Scientist: What surface does the antibody cover on this target, a bL12 C-terminal domain-containing ribosomal protein from Roseiflexus?
Target: MDSLERERLSTLMKQVHLLERKVDFLLQHLHLEYQEEEPGLMVRPQIEALLKQGKQIEAIKLYRLETGLGLKEAKDAIEKIDKELKGKR
Starting Fv: VH: QVQLQQSGAELVKPGASVKLSCKASGYFFALYSMNWVRQRPEQGLEWIGWIIAEIDVTQYNEKFKGKATLTTDTSSSTAYMQLSRLTSEDSAVYFCARGSRGGELAYWGQGTLVTVSA VL: DIVMTQSPATLSVTPGDRVSLSCRASQSIDFYLHWYQQKSHESPRLLIKYANQLVSGIPSRFSGSGSGSDFTLSINSVEPEDVGVYYCQNAGYVPPTFGAGTKLELK

Backbone model:
Amino acid sequence: MDSLERERLSTLMKQVHLLERKVDFLLQHLHLEYQEEEPGLMVRPQIEALLKQGKQIEAIKLYRLETGLGLKEAKDAIEKIDKELKGKR
Amino acid sequence: QVQLQQSGAELVKPGASVKLSCKASGYFFALYSMNWVRQRPEQGLEWIGWIIAEIDVTQYNEKFKGKATLTTDTSSSTAYMQLSRLTSEDSAVYFCARGSRGGELAYWGQGTLVTVSA
Amino acid sequence: DIVMTQSPATLSVTPGDRVSLSCRASQSIDFYLHWYQQKSHESPRLLIKYANQLVSGIPSRFSGSGSGSDFTLSINSVEPEDVGVYYCQNAGYVPPTFGAGTKLELK
Repeated sequence: MDSLERERLSTLMKQVHLLERKVDFLLQHLHLEYQEEEPGLMVRPQIEALLKQGKQIEAIKLYRLETGLGLKEAKDAIEKIDKELKGKR
Repeated sequence: QVQLQQSGAELVKPGASVKLSCKASGYFFALYSMNWVRQRPEQGLEWIGWIIAEIDVTQYNEKFKGKATLTTDTSSSTAYMQLSRLTSEDSAVYFCARGSRGGELAYWGQGTLVTVSA
Repeated sequence: DIVMTQSPATLSVTPGDRVSLSCRASQSIDFYLHWYQQKSHESPRLLIKYANQLVSGIPSRFSGSGSGSDFTLSINSVEPEDVGVYYCQNAGYVPPTFGAGTKLELK
């Protein structure tokens, strides 16, 4: 990474930090609380049901639809969930 | 504005089949689950299943496997449920409902009354 | 299947009353719990999602609380238009299952 690329990265990191502070300020003044969600948390019960039925491809499709993640990321997430379910059996 | 318009009431004989429809408007039909729910006076609300057309995924309540078949026609933004080998126990109001990612049913059709009578 | 037990079966109230409706799951469903209102001859209406999240367009007098297996729907000042049946729904396991409902009626 050359010095120009390093300077641009530093500038971007400062801009991100400033935006985060502005968002926090707005949330505080609006008396709102942001809760960070785990990707796919809201569809987890449907995902687990599909996996218990042996429908891994369908679970990956649903996970991608609901999270917007790429195929690789979704496949890895589903494989992790499937291992967790099989470990409980 | 999301709207779900269901087909009209059905009066059918035992042993017959019926195909109910749910026409959707006001959203991207294929991207959301379409759910079906049965309401009987003494039995309350029962979830039948859902279908998402974009990914061609369907999930059924085990109780309704072999009884209900869910399909869609994306070109007309219409979901269908076929009920087979009807008995008097299948007499009910049947709702379609658009689901969200966590299974909450925010938009409902008006319901279709199915009466199974000899 | 998860059994959802609602109590009381019927609740008679006067407008302005603060009321609480109970819903219990036969095993933990975490926060995967939704509340619906159904008025006579109408379709159900989603009120609260994920135990405590008020749905857009629902009056702020409605609130939800609880997690795991014990949940409450609260109405802090009942209006005459709130008459109807209230259902909780398990969404933590497939099949999602509904309670038998609590009927809210005016005295």

Colleague: A mostly helical patch, where leucines and a methionine lie among charged residues. All structures and effects here are computed, not measured. Binder residues carry HC or LC for heavy or light chain, numbered sequentially along each, and unlabelled residues are the target's.

Scientist: What do HC E104P and LC A51R do in the first trial?

Colleague: They are predicted to improve binding, and both enter the running best. Neither position, in CDR-H3 and CDR-L2 respectively, keeps steady contact with the target before or after. However, HC Arg101 gains packing against Leu65, and the HC Gly102 backbone gains a hydrogen bond to Gln46. Proline may help shape that loop, though the changes aren't tested separately.

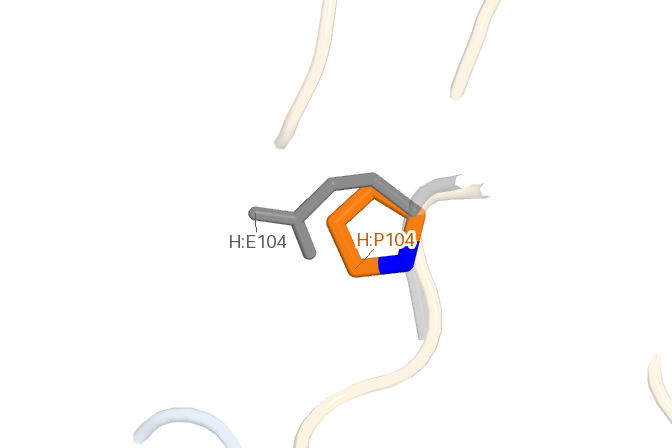
HC E104P, with no target residue near enough to draw; close-ups show old side chains gray, new ones orange and target residues blue. Only one of the repeated predictions is pictured each time, with dashes for its possible hydrogen bonds; some don't hold up in repeat predictions, and the text doesn't count them.

Scientist: Next, HC I52S with LC G92I?

Colleague: Computed binding goes down sharply. HC Ile52 in CDR-H2 lies against Leu65, while LC Gly92 in CDR-L3 grazes Pro45. The variant has no reliable placement, so I can only infer that serine gives up hydrophobic contact or isoleucine crowds the loop.

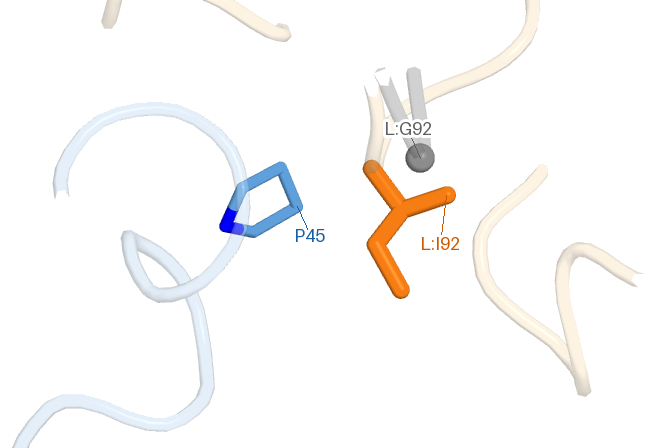
LC G92I near Pro45, overlaid on the earlier pose.

Scientist: And HC I52L with LC Y32E?

Colleague: That pair comes out far behind in the prediction, with no dependable binding arrangement. LC Tyr32 in CDR-L1 normally hydrogen-bonds to the Leu41 backbone and rests on Pro45, a combination glutamate would struggle to reproduce. Leucine's different branching could also fit Leu65 less well.

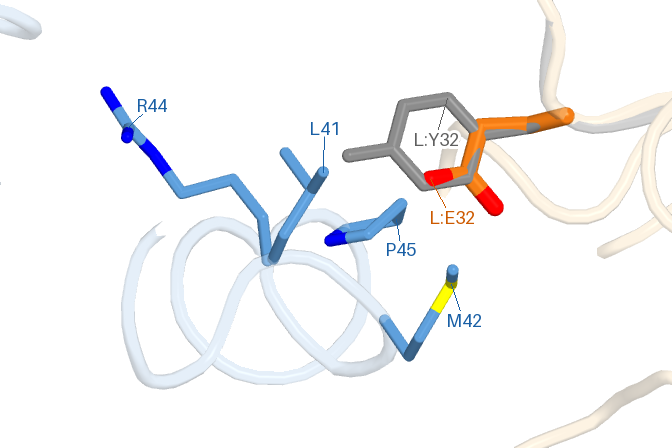
LC Y32E overlaid on the earlier pose, near Leu41, Met42, Arg44 and Pro45.

Scientist: How about LC F31Y and LC Y93E?

Colleague: Predicted binding is weaker. LC Phe31 in CDR-L1 nestles against Leu41 and Met42, whereas tyrosine only brushes Leu41, so a hydroxyl may not suit this greasy spot. LC position 93 in CDR-L3 skims Pro45 with either residue, although the new charge could contribute.

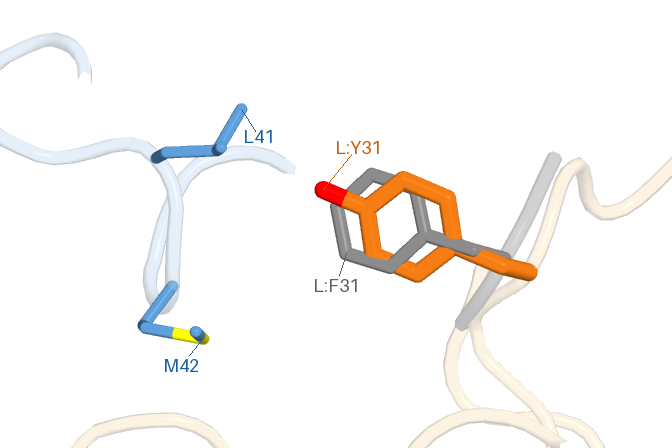
LC F31Y beside Leu41 and Met42.

Scientist: What happens with HC L31Y and LC G92V?

Colleague: They are computed to be strongly unfavorable. HC Leu31 in CDR-H1 has only marginal contact with Leu65, as LC Gly92 does with Pro45. Both replacements add bulk, but without a trustworthy model of the complex, crowding is a guess.

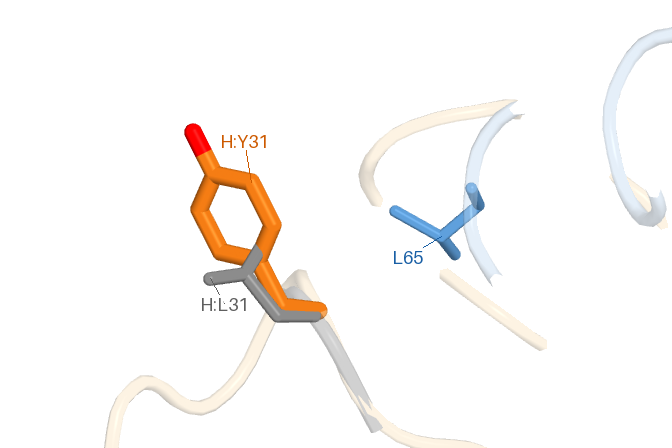
HC L31Y near Leu65, overlaid on the earlier pose.

Scientist: Then HC R101E with LC Y32W?

Colleague: Predicted binding is much weaker, and the antibody's placement is uncertain. HC Arg101 lies along Leu65 and Glu66, where glutamate would bring like charges together. Tryptophan keeps an aromatic ring but lacks the hydroxyl of LC Tyr32, which may threaten the bond to Leu41. Either change could be responsible.

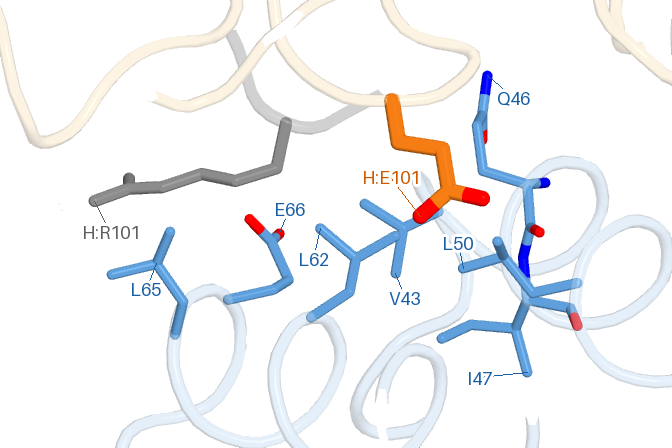
HC R101E overlaid on the earlier pose, with target residues including Leu62, Leu65 and Glu66.

Scientist: What about HC G102I and LC Y50F?

Colleague: Computed binding goes down. The isoleucine reaches Val43, Gln46 and Leu62, but the backbone hydrogen bond to Gln46 disappears, and HC Arg101 leaves Glu66. In CDR-L2, phenylalanine still sits against Met42 but loses the tyrosine's hydrogen bond to that residue's backbone. The added packing apparently doesn't repay these losses.

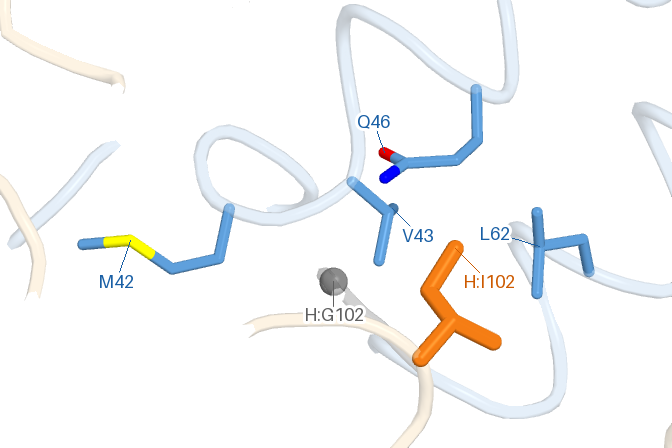
HC G102I among Met42, Val43, Gln46 and Leu62.

Scientist: How do HC L31V and LC A91G fare?

Colleague: They come out ahead in the prediction and join the running best. Valine settles against Leu65, which leucine only grazed, so the shorter, branched side chain seems to fit more closely. LC position 91 in CDR-L3 stays in faint contact with Pro45, and the glycine's share of the gain is unknown.

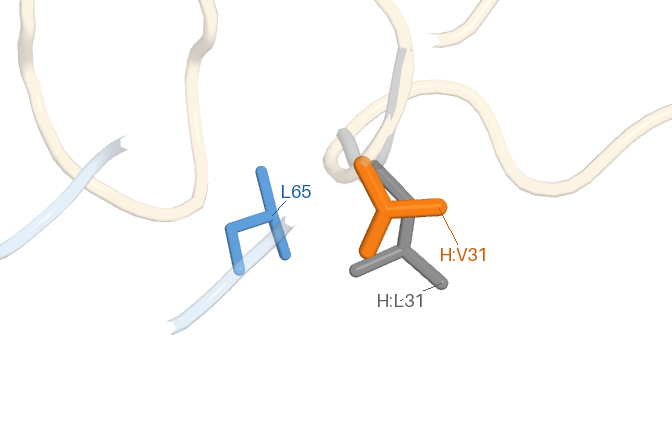
HC L31V beside Leu65.

Scientist: And HC V31L together with LC Y50P?

Colleague: Predicted binding is about level, so the running best stays. Leucine loosens the contact with Leu65, and proline hardly reaches Met42, which the tyrosine covered. The contacts don't explain why this costs so little.

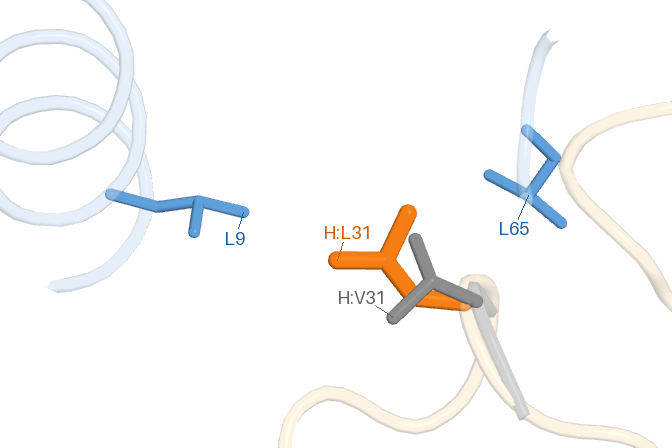
HC V31L near Leu9 and Leu65, with the old binder overlaid on the new pose.

Scientist: What of LC F31I with LC Y32V?

Colleague: They are predicted to impair binding severely, leaving no credible pose. These neighboring rings cover Leu41, Met42 and Pro45. Smaller aliphatic side chains probably cover less, and valine has no side-chain group for hydrogen bonding.

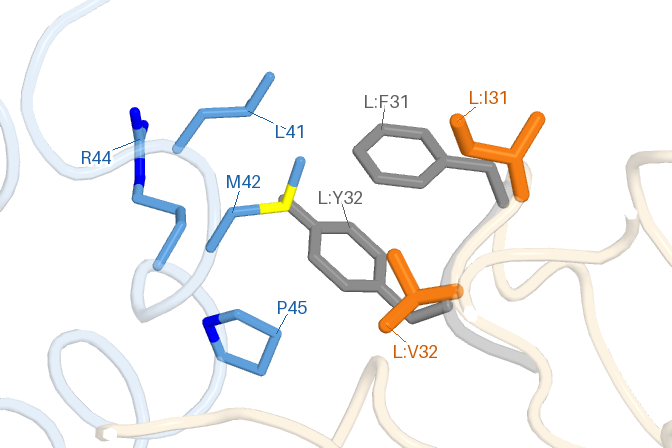
LC F31I and LC Y32V overlaid on the earlier pose, near Leu41, Met42, Arg44 and Pro45.

Scientist: Suppose LC Y32V is paired with LC G92E?

Colleague: Computed binding falls steeply, and the complex can't be modelled with confidence. This removes the tyrosine that holds Leu41 and Pro45, and puts a charge where glycine just meets Pro45. Both are plausible causes.

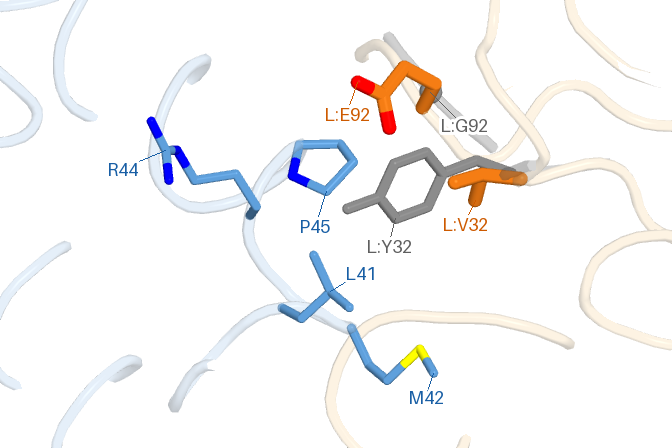
LC Y32V and LC G92E overlaid on the earlier pose, near Leu41, Met42, Arg44 and Pro45.

Scientist: And LC G92E with LC V94M?

Colleague: This comes out far behind in the prediction, again without a reliable pose. LC Val94 in CDR-L3 rests on Ala49, where methionine may be too long. Every replacement of LC Gly92 accompanies a large drop, suggesting a need for its small size or flexibility, though it never changes alone.

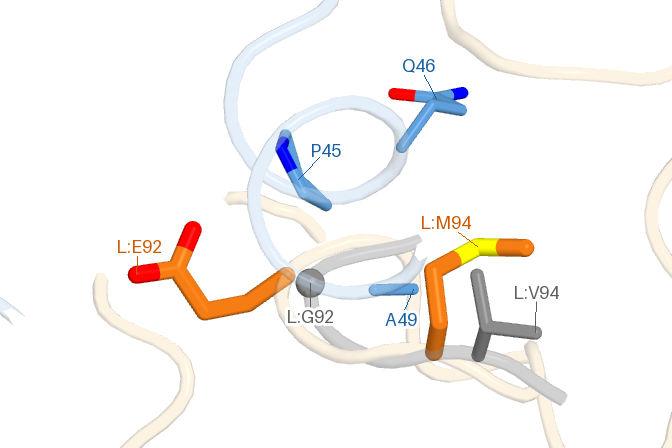
LC V94M and LC G92E near Pro45, Gln46 and Ala49.

Scientist: What follows from HC V57L and LC G91N?

Colleague: Computed binding hardly moves, and neither change is kept. In CDR-H2, leucine retains valine's contacts with Leu50 and Glu58 while trading Lys61 for Leu62. Asparagine adds only a light touch on Gln46 beside Pro45. Both sites appear to allow some variation.

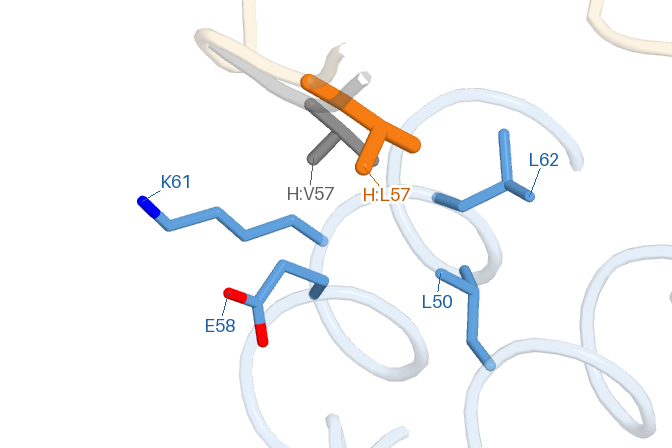
HC V57L among Leu50, Glu58, Lys61 and Leu62.

Scientist: How about HC F28N with HC Q59M?

Colleague: Predicted binding is stronger, and both go into the running best. In CDR-H2, glutamine lies against Leu50 alone, while methionine spans Gln46, Ala49 and Leu50. Its flexible, nonpolar chain plausibly suits that helix face. HC position 28 in CDR-H1 has no persistent contact either way, but an indirect effect is possible.

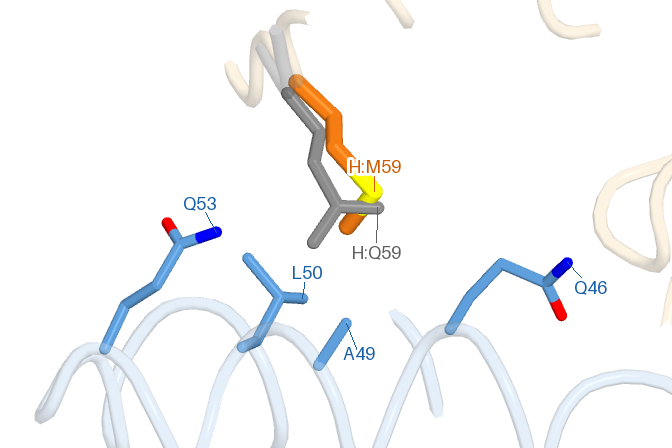
HC Q59M beside Gln46, Ala49, Leu50 and Gln53.

Scientist: And HC E54Y with LC V94L?

Colleague: The pair is computed to be highly unfavorable, which the contacts don't explain. The CDR-H2 tyrosine leans on Leu65, which glutamate only skimmed, and leucine keeps valine's contact with Ala49. Extra bulk at LC position 94 is one suspect, consistent with the methionine trial.

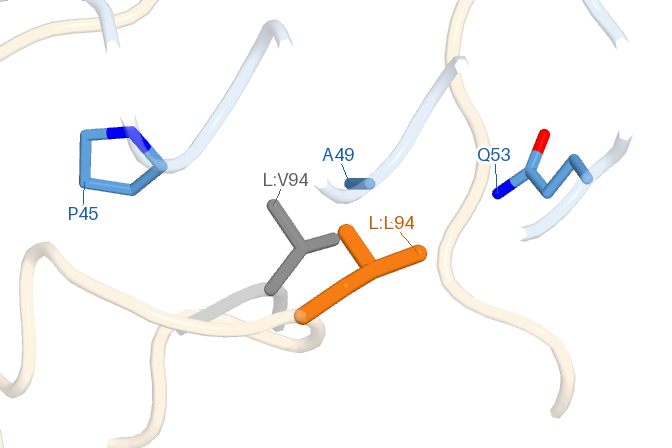
LC V94L near Pro45, Ala49 and Gln53.

Scientist: What does HC V31L do with LC F31I?

Colleague: Computed binding goes down. Leucine slackens the contact with Leu65, while isoleucine loses Met42 and scarcely meets Leu41. Since HC V31L also appears in a neutral trial, losing the ring seems the likelier cause.

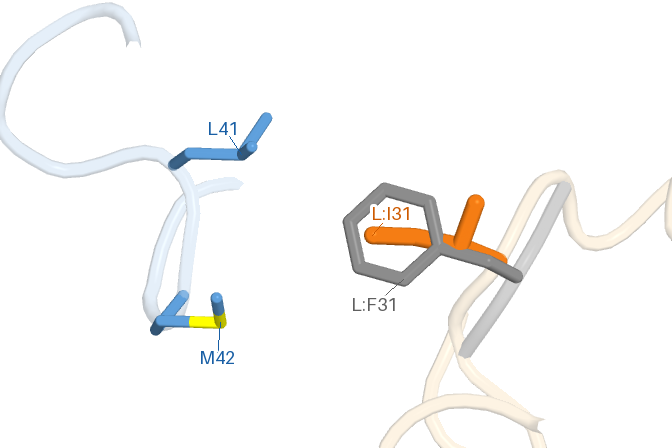
LC F31I beside Leu41 and Met42.

Scientist: Which design is best overall?

Colleague: The one combining HC F28N, L31V, Q59M and E104P with LC A51R and A91G. Its predicted binding is far stronger than the start's, with moderate confidence in the interface.
Final Fv: VH: QVQLQQSGAELVKPGASVKLSCKASGYNFAVYSMNWVRQRPEQGLEWIGWIIAEIDVTMYNEKFKGKATLTTDTSSSTAYMQLSRLTSEDSAVYFCARGSRGGPLAYWGQGTLVTVSA VL: DIVMTQSPATLSVTPGDRVSLSCRASQSIDFYLHWYQQKSHESPRLLIKYRNQLVSGIPSRFSGSGSGSDFTLSINSVEPEDVGVYYCQNGGYVPPTFGAGTKLELK

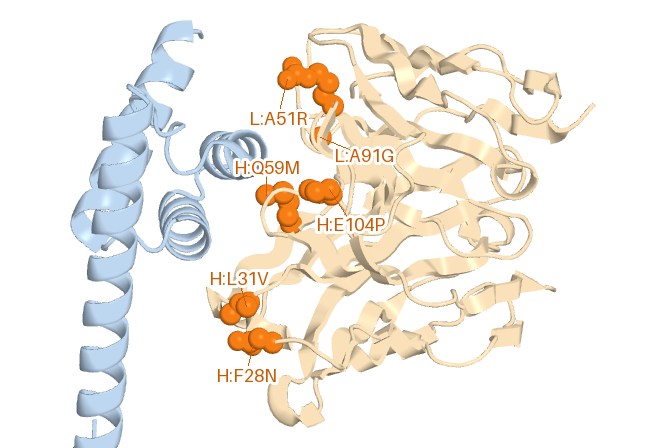
The final complex, target pale blue and binder pale orange, with side chains that differ from the start as orange spheres.

Scientist: So what does this target want from a binder?

Colleague: The predictions favor hydrophobic cover across its helices. HC Val31, Ile52 and Ile55 gather around Leu65, HC Trp50 meets Gln46 and Leu62, and HC Val57 and Met59 cover Leu50. HC Arg101 supplies a positive charge for a salt bridge with Glu66. Around Leu41, Met42 and Pro45, they favor the rings of LC Phe31 and Tyr32, the latter hydrogen-bonding to the Leu41 backbone.

With the caveat that changes come in pairs, the predictions argue against losing those rings, placing a negative charge opposite Glu66, or enlarging HC Gly102, LC Gly92 or LC Val94.